User: My target is the PID domain of human low density lipoprotein receptor adapter protein 1, and my binder is a nanobody.

Target: LLEGMLFSLKYLGMTLVEQPKGEELSAAAIKRIVATAKASGKKLQKVTLKVSPRGIILTDNLTNQLIENVSIYRISYCTADKMHDKVFAYIAQSQHNQSLECHAFLCTKRKMAQAVTLTVAQAFKVAFEFWQVSKEEKEKRDKASQEGGDVLGAR

Starting nanobody: QLQLVESGGGLVQAGGSLRLSCTASGSTLAMGWFRQGPGKEREFVAYIYIFPGNTYYADSVKGRFTISRDNAKNTLYLQMNSLKSEDTAVYYCAAIDDRDEDNDKVWGKGTRVTVSS

This is the structural model for those sequences.
């Protein structure tokens, strides 16, 4: 998780929302996004979504160009939709105009949408834990990890 | 580079109150307070996400300290009530710079709080 986890998804679109959180709010936003995407008839953009404690990095699968880097501190909510169960979405405050945006993505399977959602939830938890760590405590943990060699799962 | 300036520290009697301020020179994503008591390591006190405004506290200060922010002034506050001698420390403001993709904390220089018995 610290290095980030990658997911290959398709981008469905964005709509504005009035509040930063809410299951009913996100479900309505997702319904609008899905309807707009279907009405357009356009092929969905293939993207790679990297989830880490720093946030979400979105890149174009074809070109590997950065689409957006969304700080974890600007993401207020994420969900795997109950109605469109292959859809993952997040709500974030735009860095540019402070509006609230719901962005939705089509996953290959329901379990992938659930996995992305859980990974984002874990990223929030890890970012919060790192905030609470002093500079000195972080340096001690980094040295101990480096001296121990294999870090994750080895113990 | 983001700059943080704390103020409001001083000498106060046990049971008293004090309000700390921290003004940021630019836009932040989160702000908070740490403290370092005599002979101790710096420890977490409280913080606030600027969006959507959630607050979090160390157990040792819950119910006594209140963190808040005036977004228009880029100023963070810590209202400290029912102060105890163990609250004696240098209090440091910390923030996440809106423009720093690494989300490393930026630190102020600190303001001293002394609680006399």
């Amino acid at each position: 998780l610290l290095e980030g986890m990658l997911f290959s998804l398709k981008y469905l679109g964005m709509t504005l929302v009035e509040q930063p959180k809410g299951e009913e709010l996100s479900a309505a936003a997702i319904k609008r996004i899905v309807a707009t995407a279907k009405a357009s008839g356009k092929k969905l953009q293939k993207v790679t979504l990297k989830v880490s404690p720093r946030g979400i990095i979105l890149t174009d699968n074809l070109t590997n160009q950065l689409i957006e880097n969304v700080s974890i501190y600007r993401i207020s909510y994420c969900t795997a939709d109950k109605m469109h169960d292959k859809v993952f979405a997040y709500i974030a405050q735009s860095q540019h105009n402070q509006s609230l945006e719901c962005h939705a993505f089509l996953c290959t399977k329901r379990k992938m949408a659930q996995a992305v959602t859980l990974t984002v939830a874990q990223a929030f938890k890890v970012a919060f834990e790192f905030w609470q760590v002093s500079k000195e405590e972080k340096e001690k943990r980094d040295k101990a990890s480096q001296e121990g060699g294999d870090v994750l799962g080895a113990r | 580079q983001l700059q943080l300036v704390e103020s409001g520290g001083g000498l106060v009697q046990a049971g008293g109150s004090l309000r700390l301020s921290c003004t940021a020179s630019g836009s932040t994503l989160a702000m908070g307070w740490f403290r370092q008591g005599p002979g101790k390591e710096r420890e977490f006190v409280a913080y606030i996400y600027i969006f959507p405004g959630n607050t979090y506290y160390a157990d040792s200060v819950k119910g006594r300290f209140t963190i808040s922010r005036d977004n228009a002034k880029n100023t963070l506050y810590l209202q400290m009530n029912s102060l105890k001698s163990e609250d004696t420390a240098v209090y440091y403001c910390a923030a996440i710079d809106d423009r720093d993709e690494d989300n490393d904390k930026v630190w102020g220089k600190g303001t001293r709080v002394t609680v006399s018995s």

Where is the site?

Reply: It is mostly helical, including target Y73, R74, F124, F128 and W131, with S76 and Q93 on strands and R54 in a loop. Numbering is sequential along each chain, not an antibody scheme. Every structure and binding outcome here is computed rather than measured.

User: Binder Y49 rests against target Y73. Before I order Y49K, does it hurt binding?

Reply: No, predicted binding improves greatly, and this mutant becomes the parent. The lysine only grazes target Y73, I75 and F124, while binder R42 gains a salt bridge to target E136. Removing a bulky ring may let the surfaces settle together.

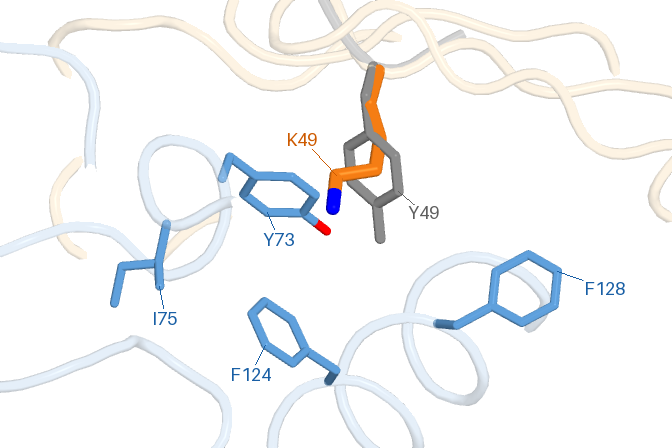
Y49K beside target Y73, I75, F124 and F128, with the old side chain gray, the new one orange and target residues blue. Here and below, any dashes link polar atoms that lie close in one sampled model; a bond that most other predictions lack is treated as absent in the text.

User: Binder F51 touches target P20, R74, S76, Q93 and L100, while R99 has no lasting contact. Does F51A+R99E improve complementarity?

Reply: No, predicted binding is about unchanged, so the parent stays. A51 touches target R74 and S76 and forms a backbone hydrogen bond with Y73, perhaps offsetting the lost ring.

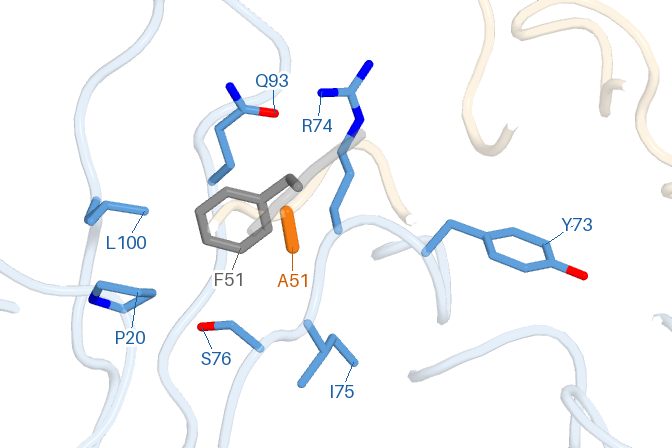
F51A with target P20, Y73, R74, S76 and Q93.

User: Binder N103 touches target Y73, and K105 hydrogen bonds to the target backbone at F130, W131 and V133. Does N103L+K105L strengthen the hold?

Reply: No, modelled binding weakens. L103 meets target R54 and Y73, and L105 lies against W131. Leucine's side chain cannot replace the lysine's hydrogen bonds, a plausible cost, though the two mutations are not separated.

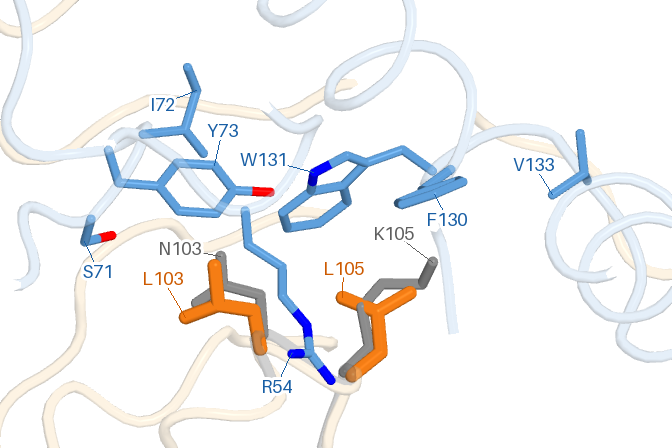
N103L+K105L with target R54, Y73, F130, W131 and V133.

User: Binder I50 has no stable contact, and P52 touches target P20 and S76. Does I50V+P52V make the binder stick better?

Reply: Yes, slightly, in the prediction, and both mutations carry forward. V50 still has no stable contact, V52 meets target R74 and S76, and binder K49 gains a hydrogen bond to the target's I72 backbone. Replacing proline may let the loop adjust.

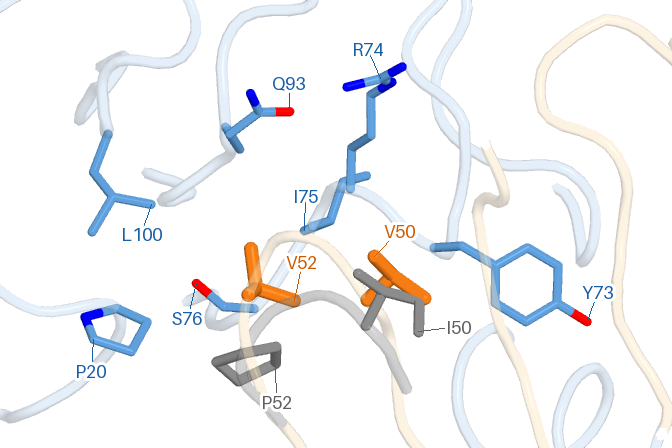
I50V+P52V with target P20, Y73, R74 and S76.

User: Binder F51 now touches target R74 and Q93, while N103 grazes R54 and Y73. Does F51A+N103M hurt binding?

Reply: No, it is predicted to be essentially neutral and is not kept. A51 hydrogen bonds through its backbone to target Q93, and M103 rests on Y73, possibly compensating for the missing ring.

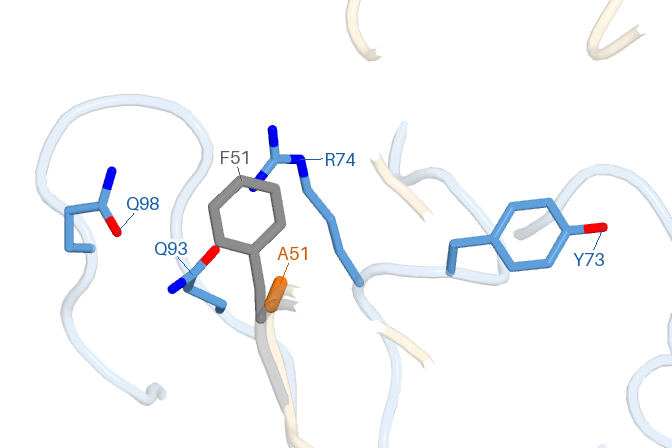
F51A with target Y73, R74, Q93 and Q98.

User: Binder L29 lies against target Y73 and R74. Does L29T improve the fit?

Reply: No, computed binding is about the same, so leucine stays. Threonine keeps only the target Y73 contact, suggesting that touching R74 from here matters little.

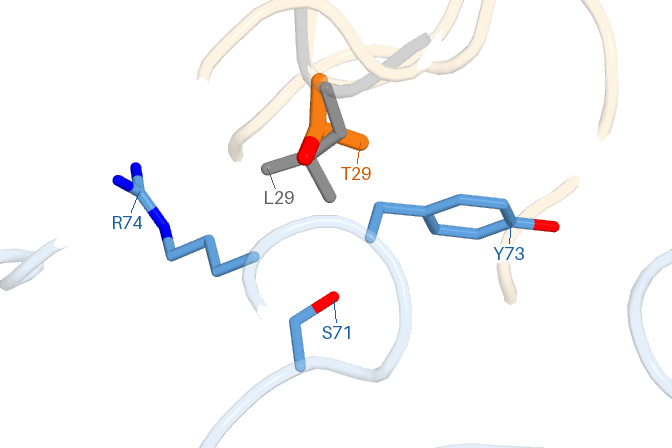
L29T with target S71, Y73 and R74.

User: Binder K49 hydrogen bonds to the target backbone at I72 and I75 and touches Y73. Does K49W strengthen the hold?

Reply: No, predicted binding gets weaker. Tryptophan contacts target I72, Y73 and F124 but loses both hydrogen bonds. As with the original tyrosine, a ring seems less suitable than a slim chain whose amine can reach backbone carbonyls.

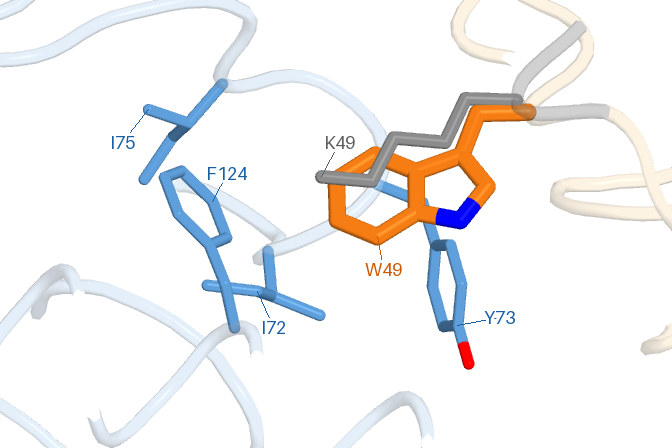
K49W with target I72, Y73, I75 and F124.

User: Binder F51 contacts target R74 and Q93, and K105 bonds to the backbone around target W131. Does F51A+K105P stick better?

Reply: No, modelled binding is worse. A51 makes only glancing contacts, and P105 touches target W131 without the hydrogen bonds. Since F51A appears in neutral mutants, proline is the likelier cause.

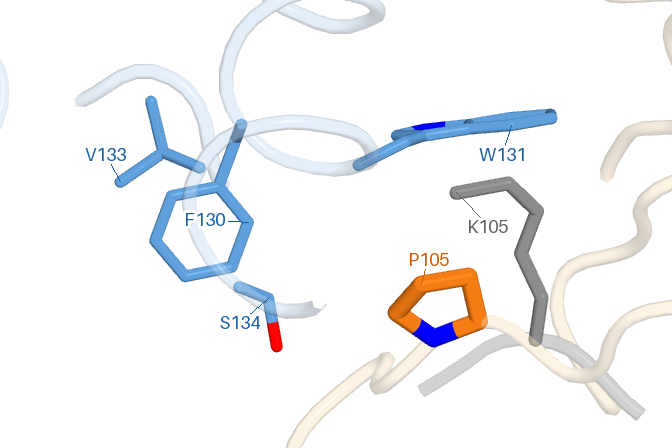
K105P with target F130, W131, V133 and S134.

User: Starting from those same contacts, does F51T+K105Y hurt binding?

Reply: Yes, predicted binding suffers. T51 keeps target Q93, while Y105 bonds to the target's F128 backbone and touches F128, W131 and S134. The nanobody shifts position, perhaps to accommodate the tyrosine, though either mutation could contribute.

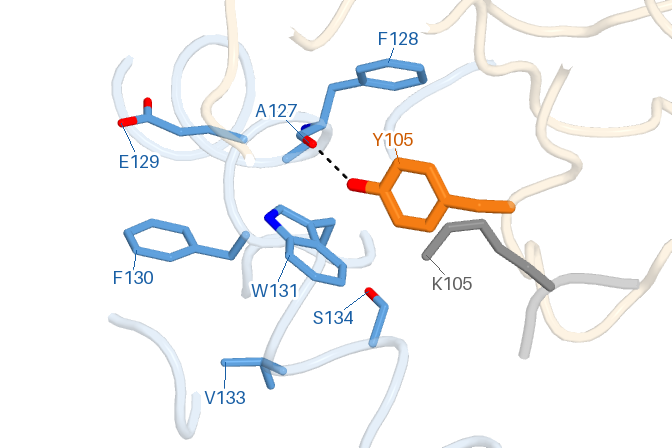
K105Y with target F128, F130, W131 and S134.

User: Binder M31 grazes target W131, and Y56 sits against F128. Does M31F+Y56W improve complementarity?

Reply: No, computed binding worsens greatly. Both new rings keep the old partners, but binder F34 and F44 lose target W131. The added bulk may disturb neighbouring packing.

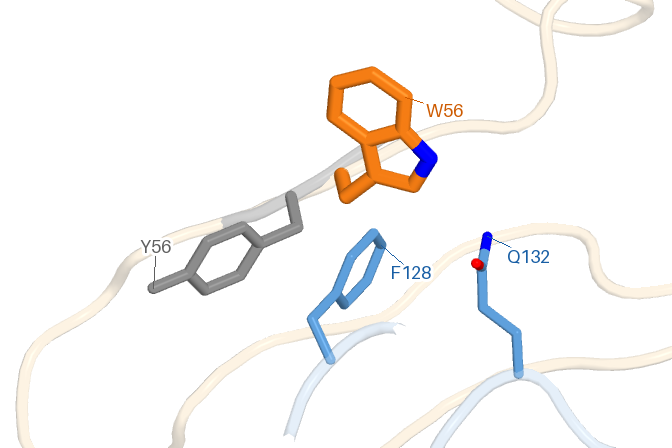
Y56W with target F128 and Q132.

User: Binder V52 touches target R74 and S76. Does the reversion V52P strengthen the hold?

Reply: No, predicted binding is probably weaker. Proline trades target R74 for P20, and binder A30 loses target W131. This tentatively suggests that valine contributes to the small gain from I50V+P52V.

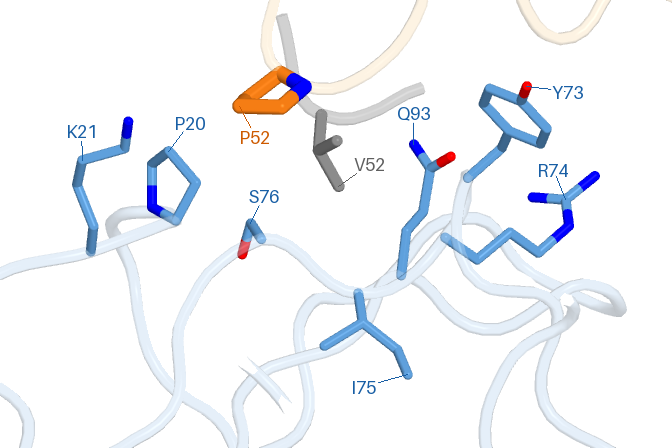
V52P with target P20, R74 and S76.

User: Binder F51 meets target R74 and Q93, and the E101 backbone bonds to target R54. Does F51A+E101P make the binder stick better?

Reply: No, it makes modelled binding worse. A51 bonds to target Q93 and P101 keeps the R54 bond, but binder L29, A30 and F34 each lose a contact. Proline may constrain its loop unfavorably, though its effect is not isolated.

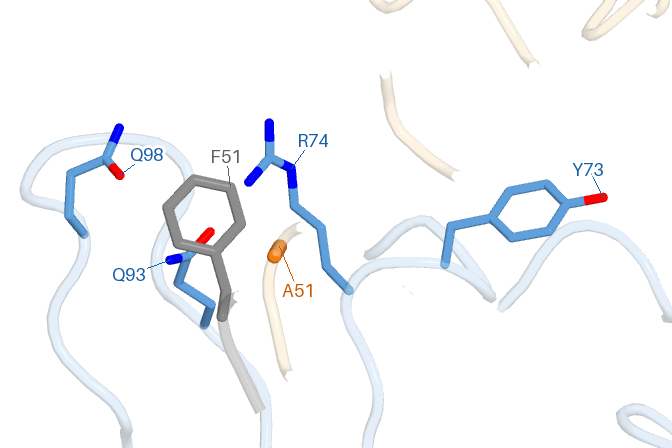
F51A beside target Y73, R74 and Q93.

User: Binder M31 skims target W131, and E101 has that backbone bond to R54. Would M31V+E101D hurt?

Reply: No, the prediction is essentially neutral, and the parent stays. Both contacts persist, plausibly because one is marginal and the other needs no particular side chain.

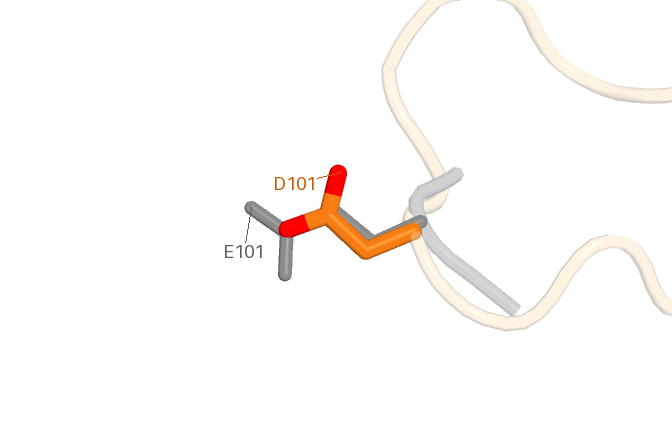
E101D, with no target residue close enough to be drawn.

User: Binder V52 contacts target R74 and S76, while N103 brushes R54 and Y73. Does V52P+N103L improve the fit?

Reply: No, predicted binding is about level, so neither is kept. P52 meets target P20 and S76, and L103 sits more firmly against R54 and Y73. That packing may offset proline's probable cost.

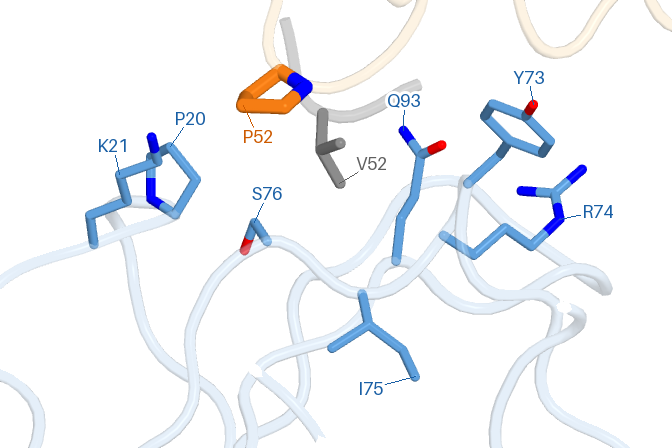
V52P beside target P20, Y73, R74 and S76.

User: Binder K49 bonds to the target backbone at I72 and I75. Does K49R strengthen the hold?

Reply: No, modelled binding probably weakens. Arginine keeps both bonds and adds target F124, so its own contacts do not explain this. Elsewhere, binder N54 loses its bond to target S76, hinting that the larger group displaces the loop.

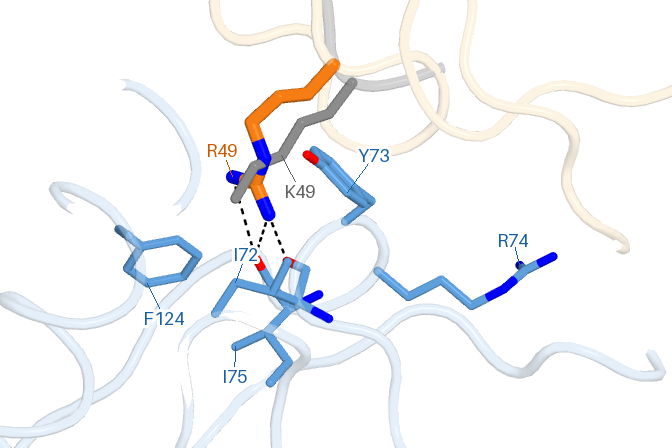
K49R with target I72, Y73, I75 and F124.

User: Binder Y47 touches target Y73, F128 and W131, and K105 bonds to the backbone of target F130, W131 and V133. Does Y47L+K105S stick better?

Reply: Yes, predicted binding improves greatly, making this the parent. L47 nestles against target F124, F128 and W131, while S105 hydrogen bonds with the W131 backbone and, through its own backbone, with S134. Leucine may fit this aromatic patch better, though this pair alone cannot assign credit.

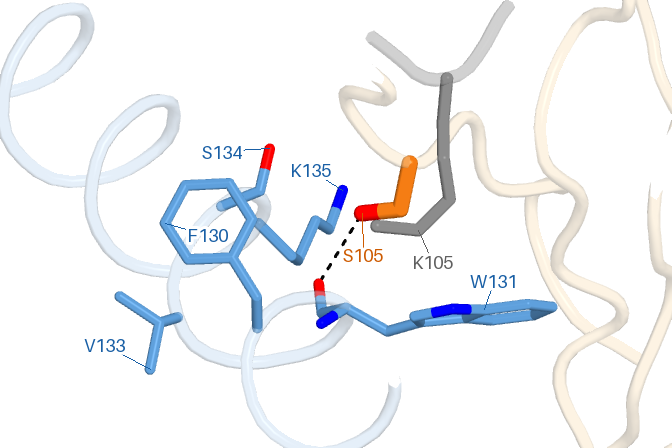
K105S with target F130, W131, V133 and S134.

User: Binder L47 now contacts target F124, F128 and W131. Does L47Y hurt binding?

Reply: Yes, predicted binding suffers greatly. Tyrosine keeps target F128 and W131 but misses F124, which binder K49 and Y56 also lose. With S105 unchanged, this isolates leucine's importance, probably in letting the binder close against that helix.

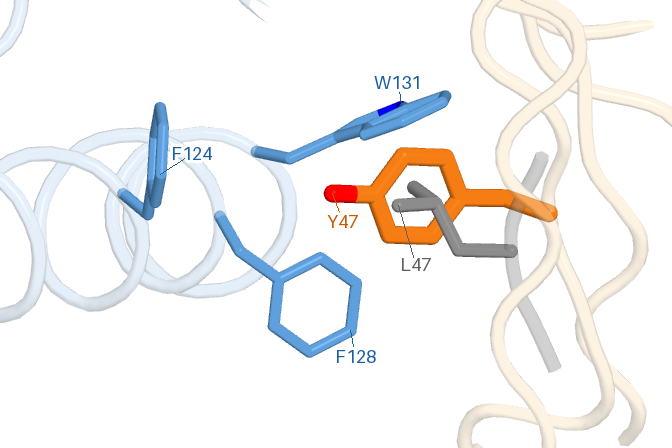
L47Y with target F124, F128 and W131.

User: Binder A30 touches target Y73 and W131. Does A30M improve complementarity?

Reply: No, computed binding is far worse. Methionine adds target F124, but binder F34 loses target F128 and binder N54 loses its bond to target S76. The longer chain may wedge the surfaces apart.

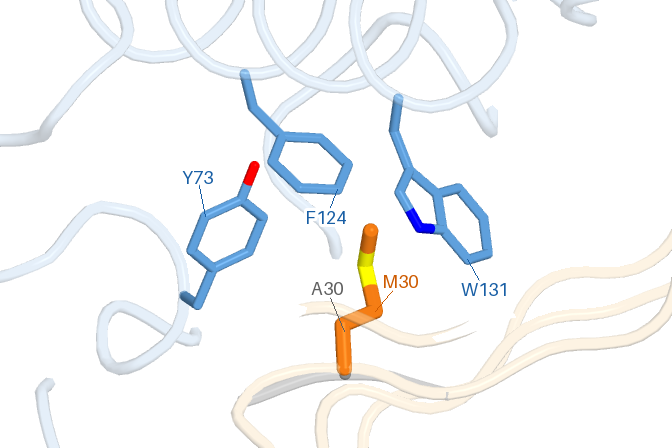
A30M with target Y73, F124 and W131, the old binder laid onto the new pose.

User: Which design is best overall?

Reply: The one carrying Y47L+Y49K+I50V+P52V+K105S. It is predicted to bind far better than the start, with a confidently modelled interface.

Final nanobody: QLQLVESGGGLVQAGGSLRLSCTASGSTLAMGWFRQGPGKEREFVALIKVFVGNTYYADSVKGRFTISRDNAKNTLYLQMNSLKSEDTAVYYCAAIDDRDEDNDSVWGKGTRVTVSS

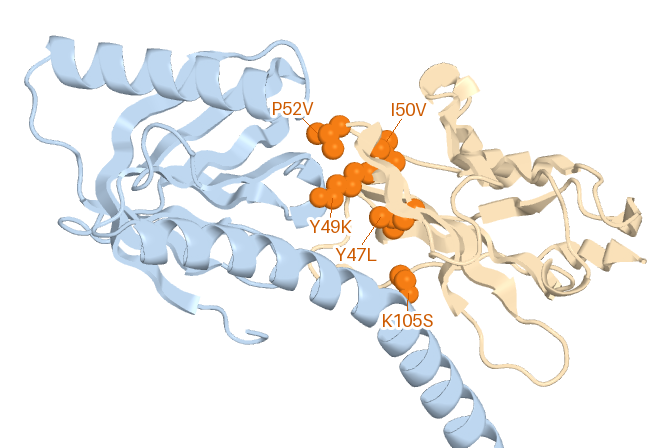
The final complex, with the target pale blue, the binder pale orange and side chains that differ from the start as orange spheres.

User: What does this target want from a binder?

Reply: The predictions favor leucine at binder position 47 against target F124, F128 and W131, lysine at 49 reaching the target backbone at I72 and I75, and a small alanine at 30 against target Y73 and W131. Binder F34, I96 and W107 add packing around target W131, while binder D98 and D102 form salt bridges with target R74 and R54, though none of these is varied.

More tentatively, they favor valine at binder position 52 and a side chain at 105 that hydrogen bonds to the target's W131 backbone, as serine and lysine do. Binder positions 29, 51 and 103 appear more tolerant.

They disfavor extra bulk in the centre: tyrosine at 47, aromatic rings and probably arginine at 49, and methionine at 30. M31F+Y56W also fares poorly, as do the paired mutants with proline at 101 or with leucine, proline or tyrosine at 105.